# Fitting a nanobody to the helices and strand of a response regulator

An exposed protein surface that mixes greasy and charged side chains poses an awkward chemical problem. A binder has to cover the nonpolar parts while leaving any polar group it buries with a partner. Here the surface belongs to a response regulator from an uncultured Tateyamaria species, and the binder is a 119-residue nanobody.

The target sequence: MSGRKIVLVDDDEAYLAALAGELRGDASVHTFGRVVDCLEFLKQKGENVDIICVDLFMPDVQGVDWQLSGLSTIKQIREIYREDAPVIGVLSGMDAVVHIHTCLKNGADWFIEKRFDVKSVADQLLEKPLQPTAVNA

The starting nanobody: EVQLVESGGGLVQPGGSLRLSCAASGRTTSNMLMGWFRQAPGQEREFVALIDWSDGRTDYSDSAKGRFTISRDNAKNTVYLQMNSLKPEDTGVYFCAAIPLGVIVRPYWGQGTQVTVSS

Predicted structure:
Amino acid sequence: MSGRKIVLVDDDEAYLAALAGELRGDASVHTFGRVVDCLEFLKQKGENVDIICVDLFMPDVQGVDWQLSGLSTIKQIREIYREDAPVIGVLSGMDAVVHIHTCLKNGADWFIEKRFDVKSVADQLLEKPLQPTAVNA
Amino acid sequence: EVQLVESGGGLVQPGGSLRLSCAASGRTTSNMLMGWFRQAPGQEREFVALIDWSDGRTDYSDSAKGRFTISRDNAKNTVYLQMNSLKPEDTGVYFCAAIPLGVIVRPYWGQGTQVTVSS
Repeated sequence: MSGRKIVLVDDDEAYLAALAGELRGDASVHTFGRVVDCLEFLKQKGENVDIICVDLFMPDVQGVDWQLSGLSTIKQIREIYREDAPVIGVLSGMDAVVHIHTCLKNGADWFIEKRFDVKSVADQLLEKPLQPTAVNA
Repeated sequence: EVQLVESGGGLVQPGGSLRLSCAASGRTTSNMLMGWFRQAPGQEREFVALIDWSDGRTDYSDSAKGRFTISRDNAKNTVYLQMNSLKPEDTGVYFCAAIPLGVIVRPYWGQGTQVTVSS
């Protein structure tokens, strides 16, 4: 088993529960429906975290510019961890090709398409090597 | 996995040209994007150009359009960036990226090659 510690933050409660359900038993999973709760948890640094998955469209981040609001969350996570950040993945319902360069510019390591079934996403979250890219680390 | 080796960087005067190369080795796939990002000191990494390995379609940043051309050589597993009409604002480390498409999209990065545009 990977023994990974995975944080998921997404305001889509059904998706969050489904993905977390596929991960539990093989990983330690913390889920948050709101960015503020996730950031508060991370700032405590009570546990090592291997992967943080952030939904790209999270309305409670700023309220007025909810499109791509997950990018602001990524920057805040990088400020908490600086160079020692876990792998930061972006969850999106859109094709990776549409937003990959914007997400990478803002500090994402991985782009995760929500259109794939949650079991396939979970399997890769458990198995994919965690080495962040040298450029953005 | 994929290993990337960049070359072709250097010092040029404004208005000059450079051609960057990035040779890919290891497990390559046709379902992949390849391209270039750059980073100036104190700045965030910036998209420059991408090419779809399967069909050759390209995408450019606004700053690169009309001046830079991305191309590929399938036989050599190499992507090129022809940079013309270079400006001081183009100065930075240019990183090759290989981006295999799939369930989780994770880029592979080269070590970077320095481009300096200075009068």

Numbering runs sequentially along each chain, with no antibody scheme. All structures and binding changes here are computed predictions, not measurements. Each step is compared with the working design, the best one so far.

At the start, the nanobody's CDR3 loop lies along a target strand, with V103 and V105 making backbone hydrogen bonds to the target's E113 and F111. The binder's framework residues F37 and F47 rest against H101 on a target helix.

## CDR2 and the middle of CDR3

Does D52R compromise predicted binding? No, it stays about the same. The binder's D52, in CDR2, has no stable contact, and arginine only grazes the target's V97, with no sign of a charged partner. The working design is unchanged.

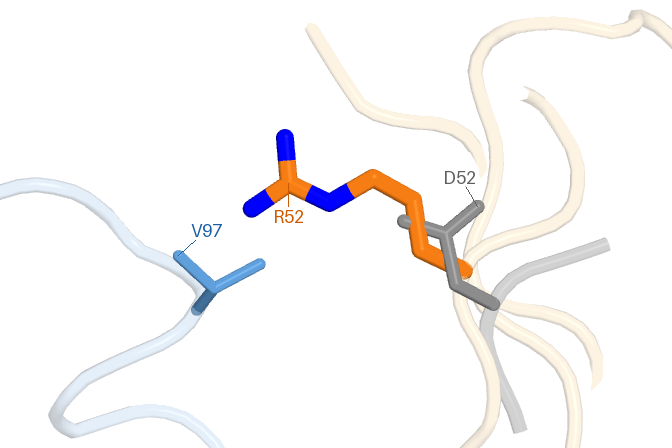
D52R near V97, with the old side chain in gray, the new one in orange and target residues in blue, as in all the close-ups. Dashes in these pictures mark polar contacts in a single prediction; the text follows the consensus of the predictions, so the two can differ.

With G102S/V103S/R106A, is the binder predicted to become less sticky? Yes, far less, and the model cannot place it reliably. In CDR3, G102 brushes the target's F116, V103 nestles against F116, S120, V121 and Q124, and R106 lies on W110, K128 and Q131. Losing valine's nonpolar surface may hurt, but the three effects cannot be separated.

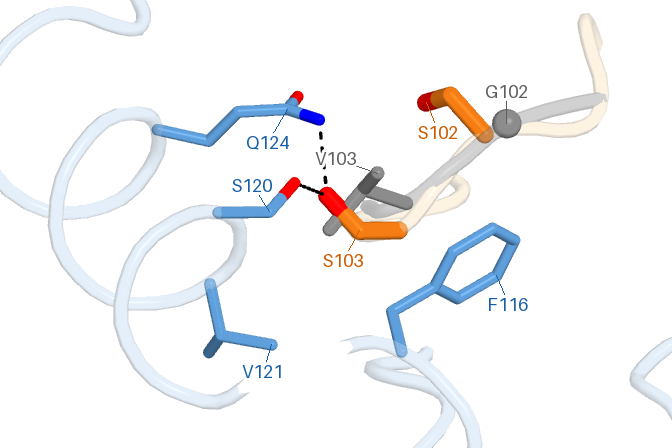
V103S and G102S beside the target's F116, S120, V121 and Q124.

What is the impact of G102R alone? Negative, the model predicts, and the pose becomes uncertain. Glycine's light touch on the target's F116 explains little. Perhaps a long, positive side chain is unwelcome with the target's K128 nearby.

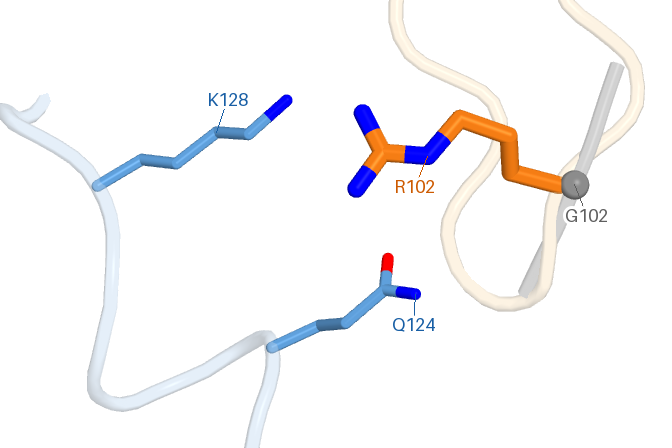
G102R with the target's Q124 and K128.

Will V103L let the binder engage more strongly? No, predicted binding is far weaker, with no dependable pose. Leucine is also nonpolar, so shape is the likely problem. Valine branches right beside the backbone, which may suit both its niche by the target's F116 and V121 and the extended conformation that pairs with E113.

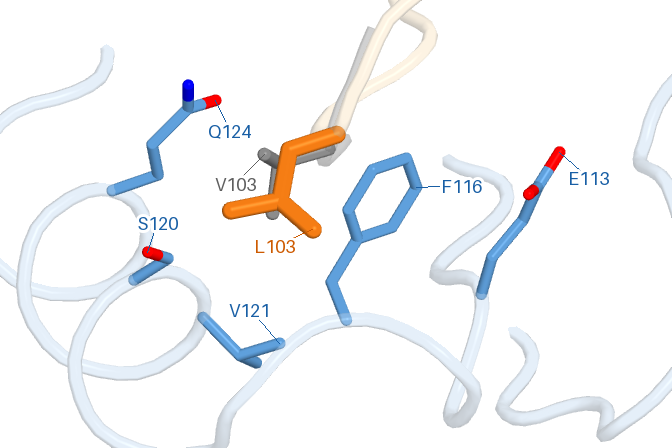
V103L laid onto the earlier design's pose, with the target's E113, F116, S120, V121 and Q124.

## Along the target's strand

Does L50K/I104L/V105E compromise binding? Yes, severely in the prediction, and no clear pose emerges. The binder's L50, in CDR2, has no consistent contact here, but I104 fits among the target's W110, I112, Q124, L125 and K128, and V105 touches A96 and F111. Reshaping I104 or putting a charge at 105 could each disturb this largely nonpolar seam.

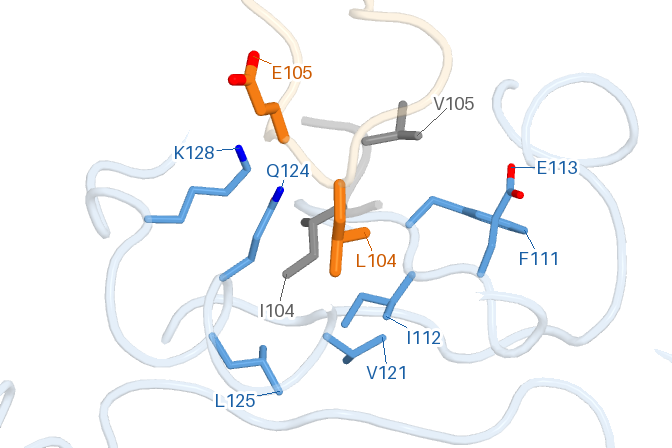
I104L and V105E laid onto the earlier design's pose, with target residues including F111, I112 and L125.

Does I104Q by itself make the binder less sticky? Yes, the model ranks it lower and is unsure where it docks. Glutamine brings an amide to where isoleucine meets the target's W110, I112 and L125, which probably offer little to replace the water it would shed.

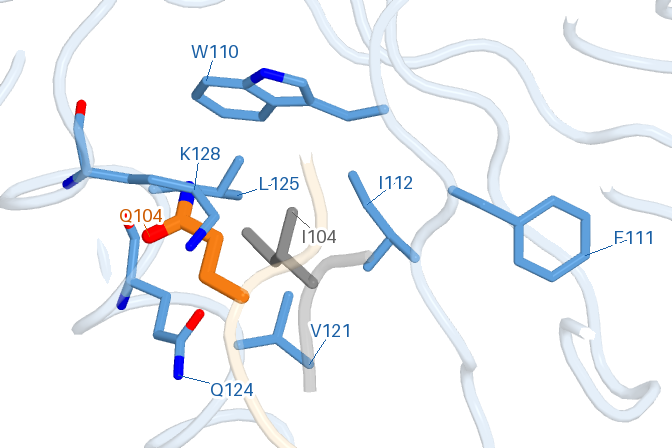
I104Q laid onto the earlier design's pose, with target residues including W110, I112 and L125.

How does D52R/W53L/V103I affect predicted binding? Negligibly, so it is not kept. Neither CDR2 position holds a contact before or after. The binder's I103 keeps valine's backbone bond to the target's E113 and all four of its neighbors. Isoleucine shares valine's early branch, supporting the idea that leucine's trouble is shape.

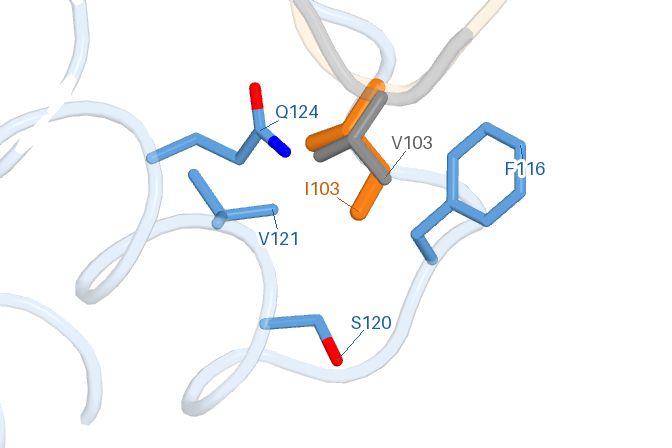
V103I against the target's F116, S120, V121 and Q124.

## The far end of CDR3 and its surroundings

Will V103L/R106P/P107R strengthen engagement? No, it is predicted to be much weaker, without a trustworthy pose. The substitutions replace the valine beside the target's F116, the arginine on W110 and the proline on L104. V103L alone causes a similarly large drop, so this says little about the other two.

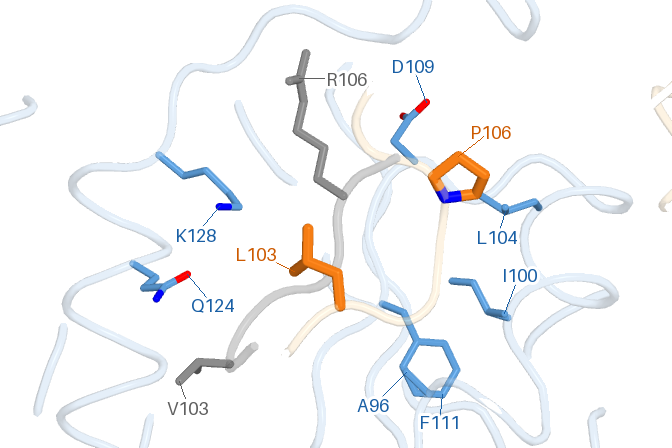
V103L and R106P laid onto the earlier design's pose, with target residues including F111, Q124 and K128.

Does R106S compromise binding? It doesn't; predicted binding strengthens, and this becomes the working design. The binder's arginine lies against the target's W110, K128 and Q131. Serine keeps the W110 contact and hydrogen bonds to K128, plausibly replacing repulsion between two positive charges with a favorable polar pairing.

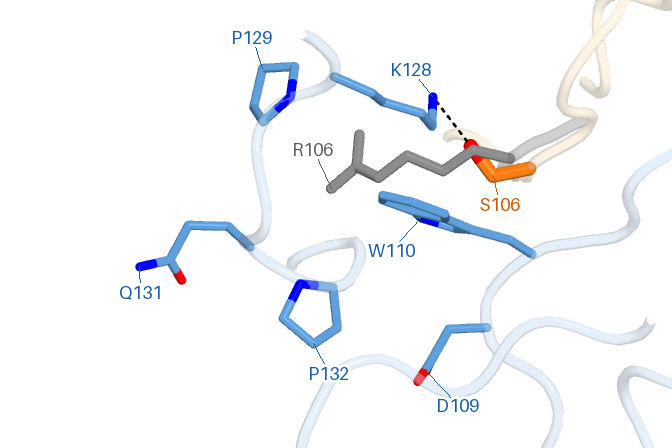
R106S with target residues including W110, K128 and Q131.

With S30D/L50F/S106P, does the binder become less sticky? No, it is predicted to be stickier, and all three substitutions carry forward. Position 30, in CDR1, has no lasting contact either way. L50, which by now touches the target's H101, becomes a phenylalanine that reaches I100 as well. P106 gives up W110 and the K128 bond to rest on T133.

The pose also shifts. The binder's N31, L33 and D52 gain contacts with the target's F116, A96 and V97 respectively, while F37 leaves L104 and V103 loses S120 and its backbone bond to E113. Broader helix coverage may help, but no single substitution can take the credit.

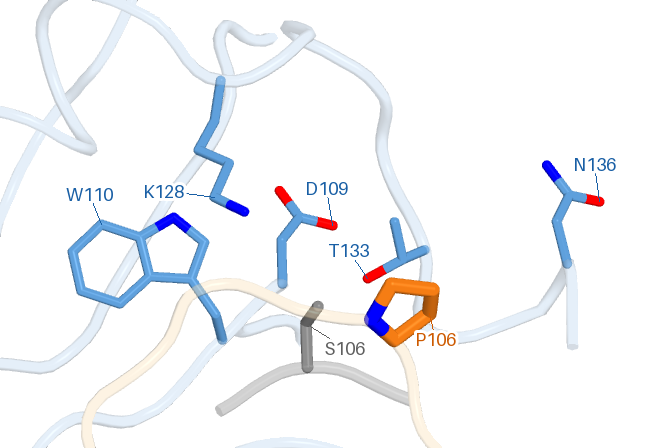
S106P with target residues including W110, K128 and T133.

## The helix face and the three loops

What is the impact of L33R/F50L/T58I? Strongly negative in the model, which no longer settles on a pose. The binder's L33, in CDR1, covers the target's A96 and V97, F50 covers I100 and H101, and T58 skims V97. A charge against that greasy patch and the loss of the aromatic ring are both plausible causes.

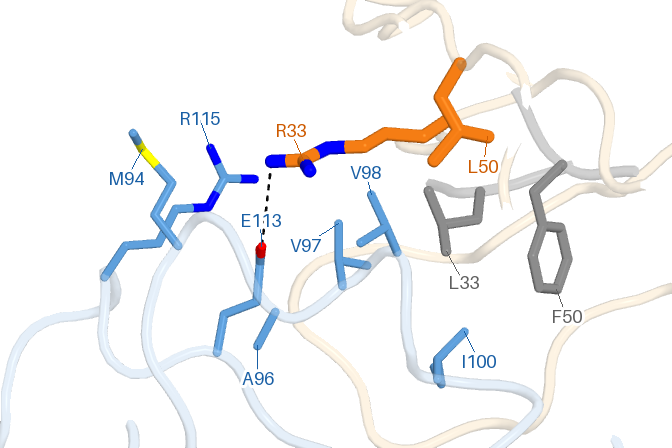
L33R and F50L with target residues including A96, V97 and I100.

Will N31Q/V103M/P106T make the binder engage more strongly? No, far less strongly by prediction, and its placement is uncertain. The original residues touch the target's F116, Q124 and T133 respectively. Methionine lacks the early branch that seems to suit binder position 103, although the other changes may contribute.

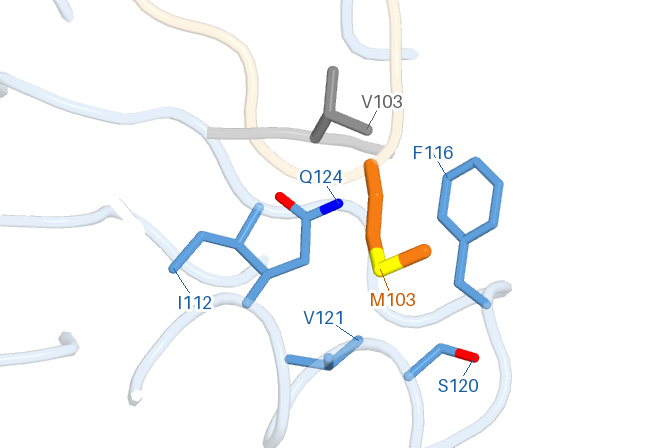
V103M with target residues including F116, V121 and Q124.

Does V103D/I104D/P107I compromise predicted binding? Yes, heavily, leaving no reliable pose. The binder's V103 touches the target's Q124, and P107 just reaches T133. I104 sits against W110, I112 and Q124, also making a backbone hydrogen bond to Q124. Two adjacent carboxylates would likely be costly to bury here.

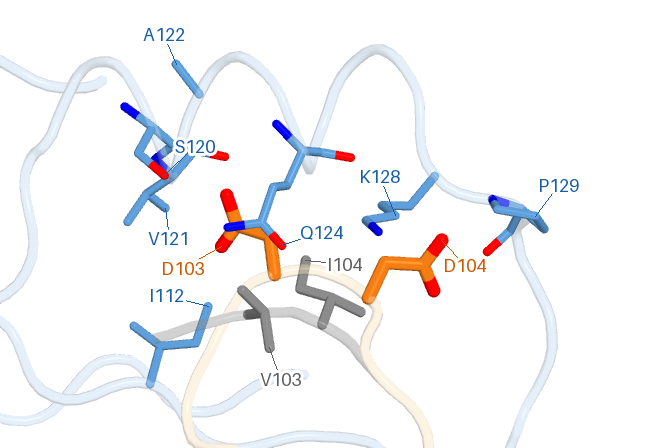
I104D and V103D laid onto the earlier design's pose, with target residues including I112, V121 and Q124.

Is the L33V/L101W/I104H variant less sticky? Yes, much less in the model, with its docking unresolved. It shortens the binder's side chain on the target's A96 and V97, enlarges the one on F116, and sets a polar ring by W110 and I112. That last change echoes I104Q, but is not isolated.

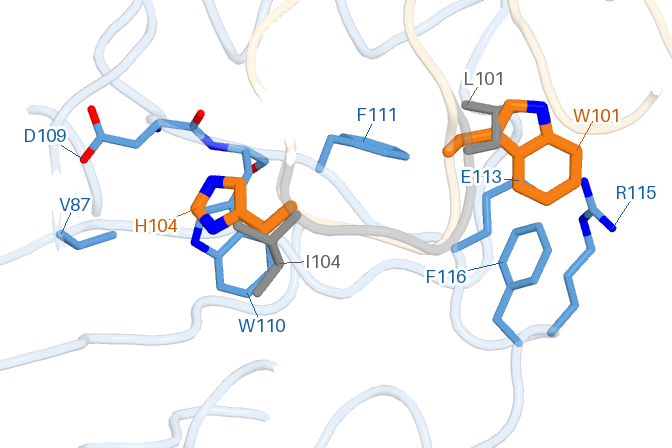
I104H and L101W laid onto the earlier design's pose, with target residues including W110, F111 and F116.

How does L33F/I51V/P106L affect binding? The predicted effect is sharply negative, and no convincing pose remains. The binder's L33 meets the target's A96 and V97, I51 grazes V97, and P106 meets T133. All three stay nonpolar, so crowding at 33 or loss of proline's rigidity may be responsible.

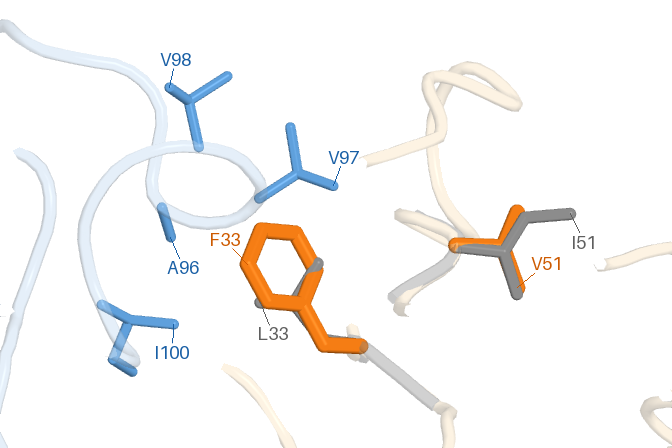
L33F and I51V laid onto the earlier design's pose, with the target's A96, V97, V98 and I100.

Will D52R/W53L/G102D let the binder engage more strongly? Yes, the model says so, and all three are kept. Where D52 touches the target's V97, R52 lies against M94, hydrogen bonds to its backbone and forms a salt bridge with E113. Position 53 still has no regular contact. D102 retains glycine's backbone bond to Q124 and adds contact with F116.

Elsewhere, the binder's L33 trades A96 for I100, F50 leaves I100, I99 moves from I100 to F111, and R57 reaches V97. D52R makes little difference earlier, so the shifted pose or D102 may be what lets arginine find partners.

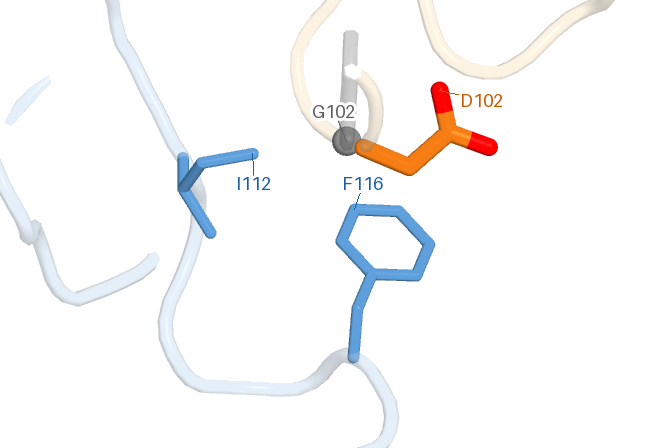
G102D with the target's I112 and F116.

## What this surface asks of a binder

The best design overall carries S30D/L50F/D52R/W53L/G102D/R106P. It is predicted to bind far better than the start, with a confidently modelled interface.

Its sequence: EVQLVESGGGLVQPGGSLRLSCAASGRTTDNMLMGWFRQAPGQEREFVAFIRLSDGRTDYSDSAKGRFTISRDNAKNTVYLQMNSLKPEDTGVYFCAAIPLDVIVPPYWGQGTQVTVSS

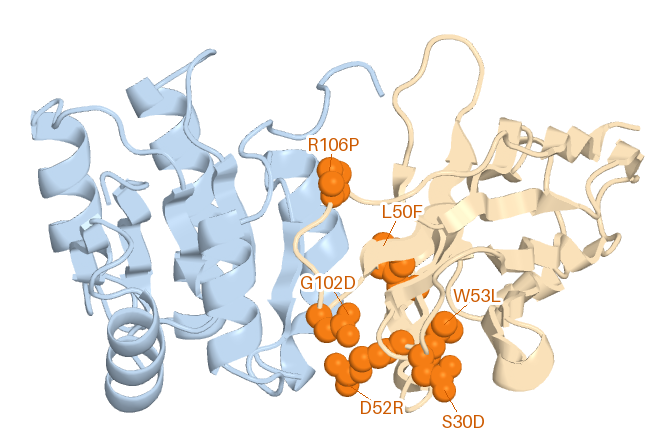
The final complex, with the target in pale blue, the binder in pale orange and side chains that differ from the start as orange spheres.

The predictions favor a CDR3 that follows the target's strand, finally pairing with E113 through the backbone of L101. They favor isoleucine at binder position 104, against the target's W110, I112 and L125, and valine or isoleucine at 103, although 103 makes no notable contact in the final model. At 106, serine outperforms arginine, and proline features in the best design.

On the helix, they favor nonpolar cover: the binder's L33 on V97 and I100, and aromatic F47 and F50 on H101. Charges appear useful where they have partners, as with the binder's R52 at E113 and R57 at D95, while the binder's S54 hydrogen bonds to R115.

They disfavor arginine at binder position 102, leucine at 103 and glutamine at 104, each tested alone. The warnings against other polar residues at 103 to 105, or against replacing L33, are less certain because they come from combined substitutions.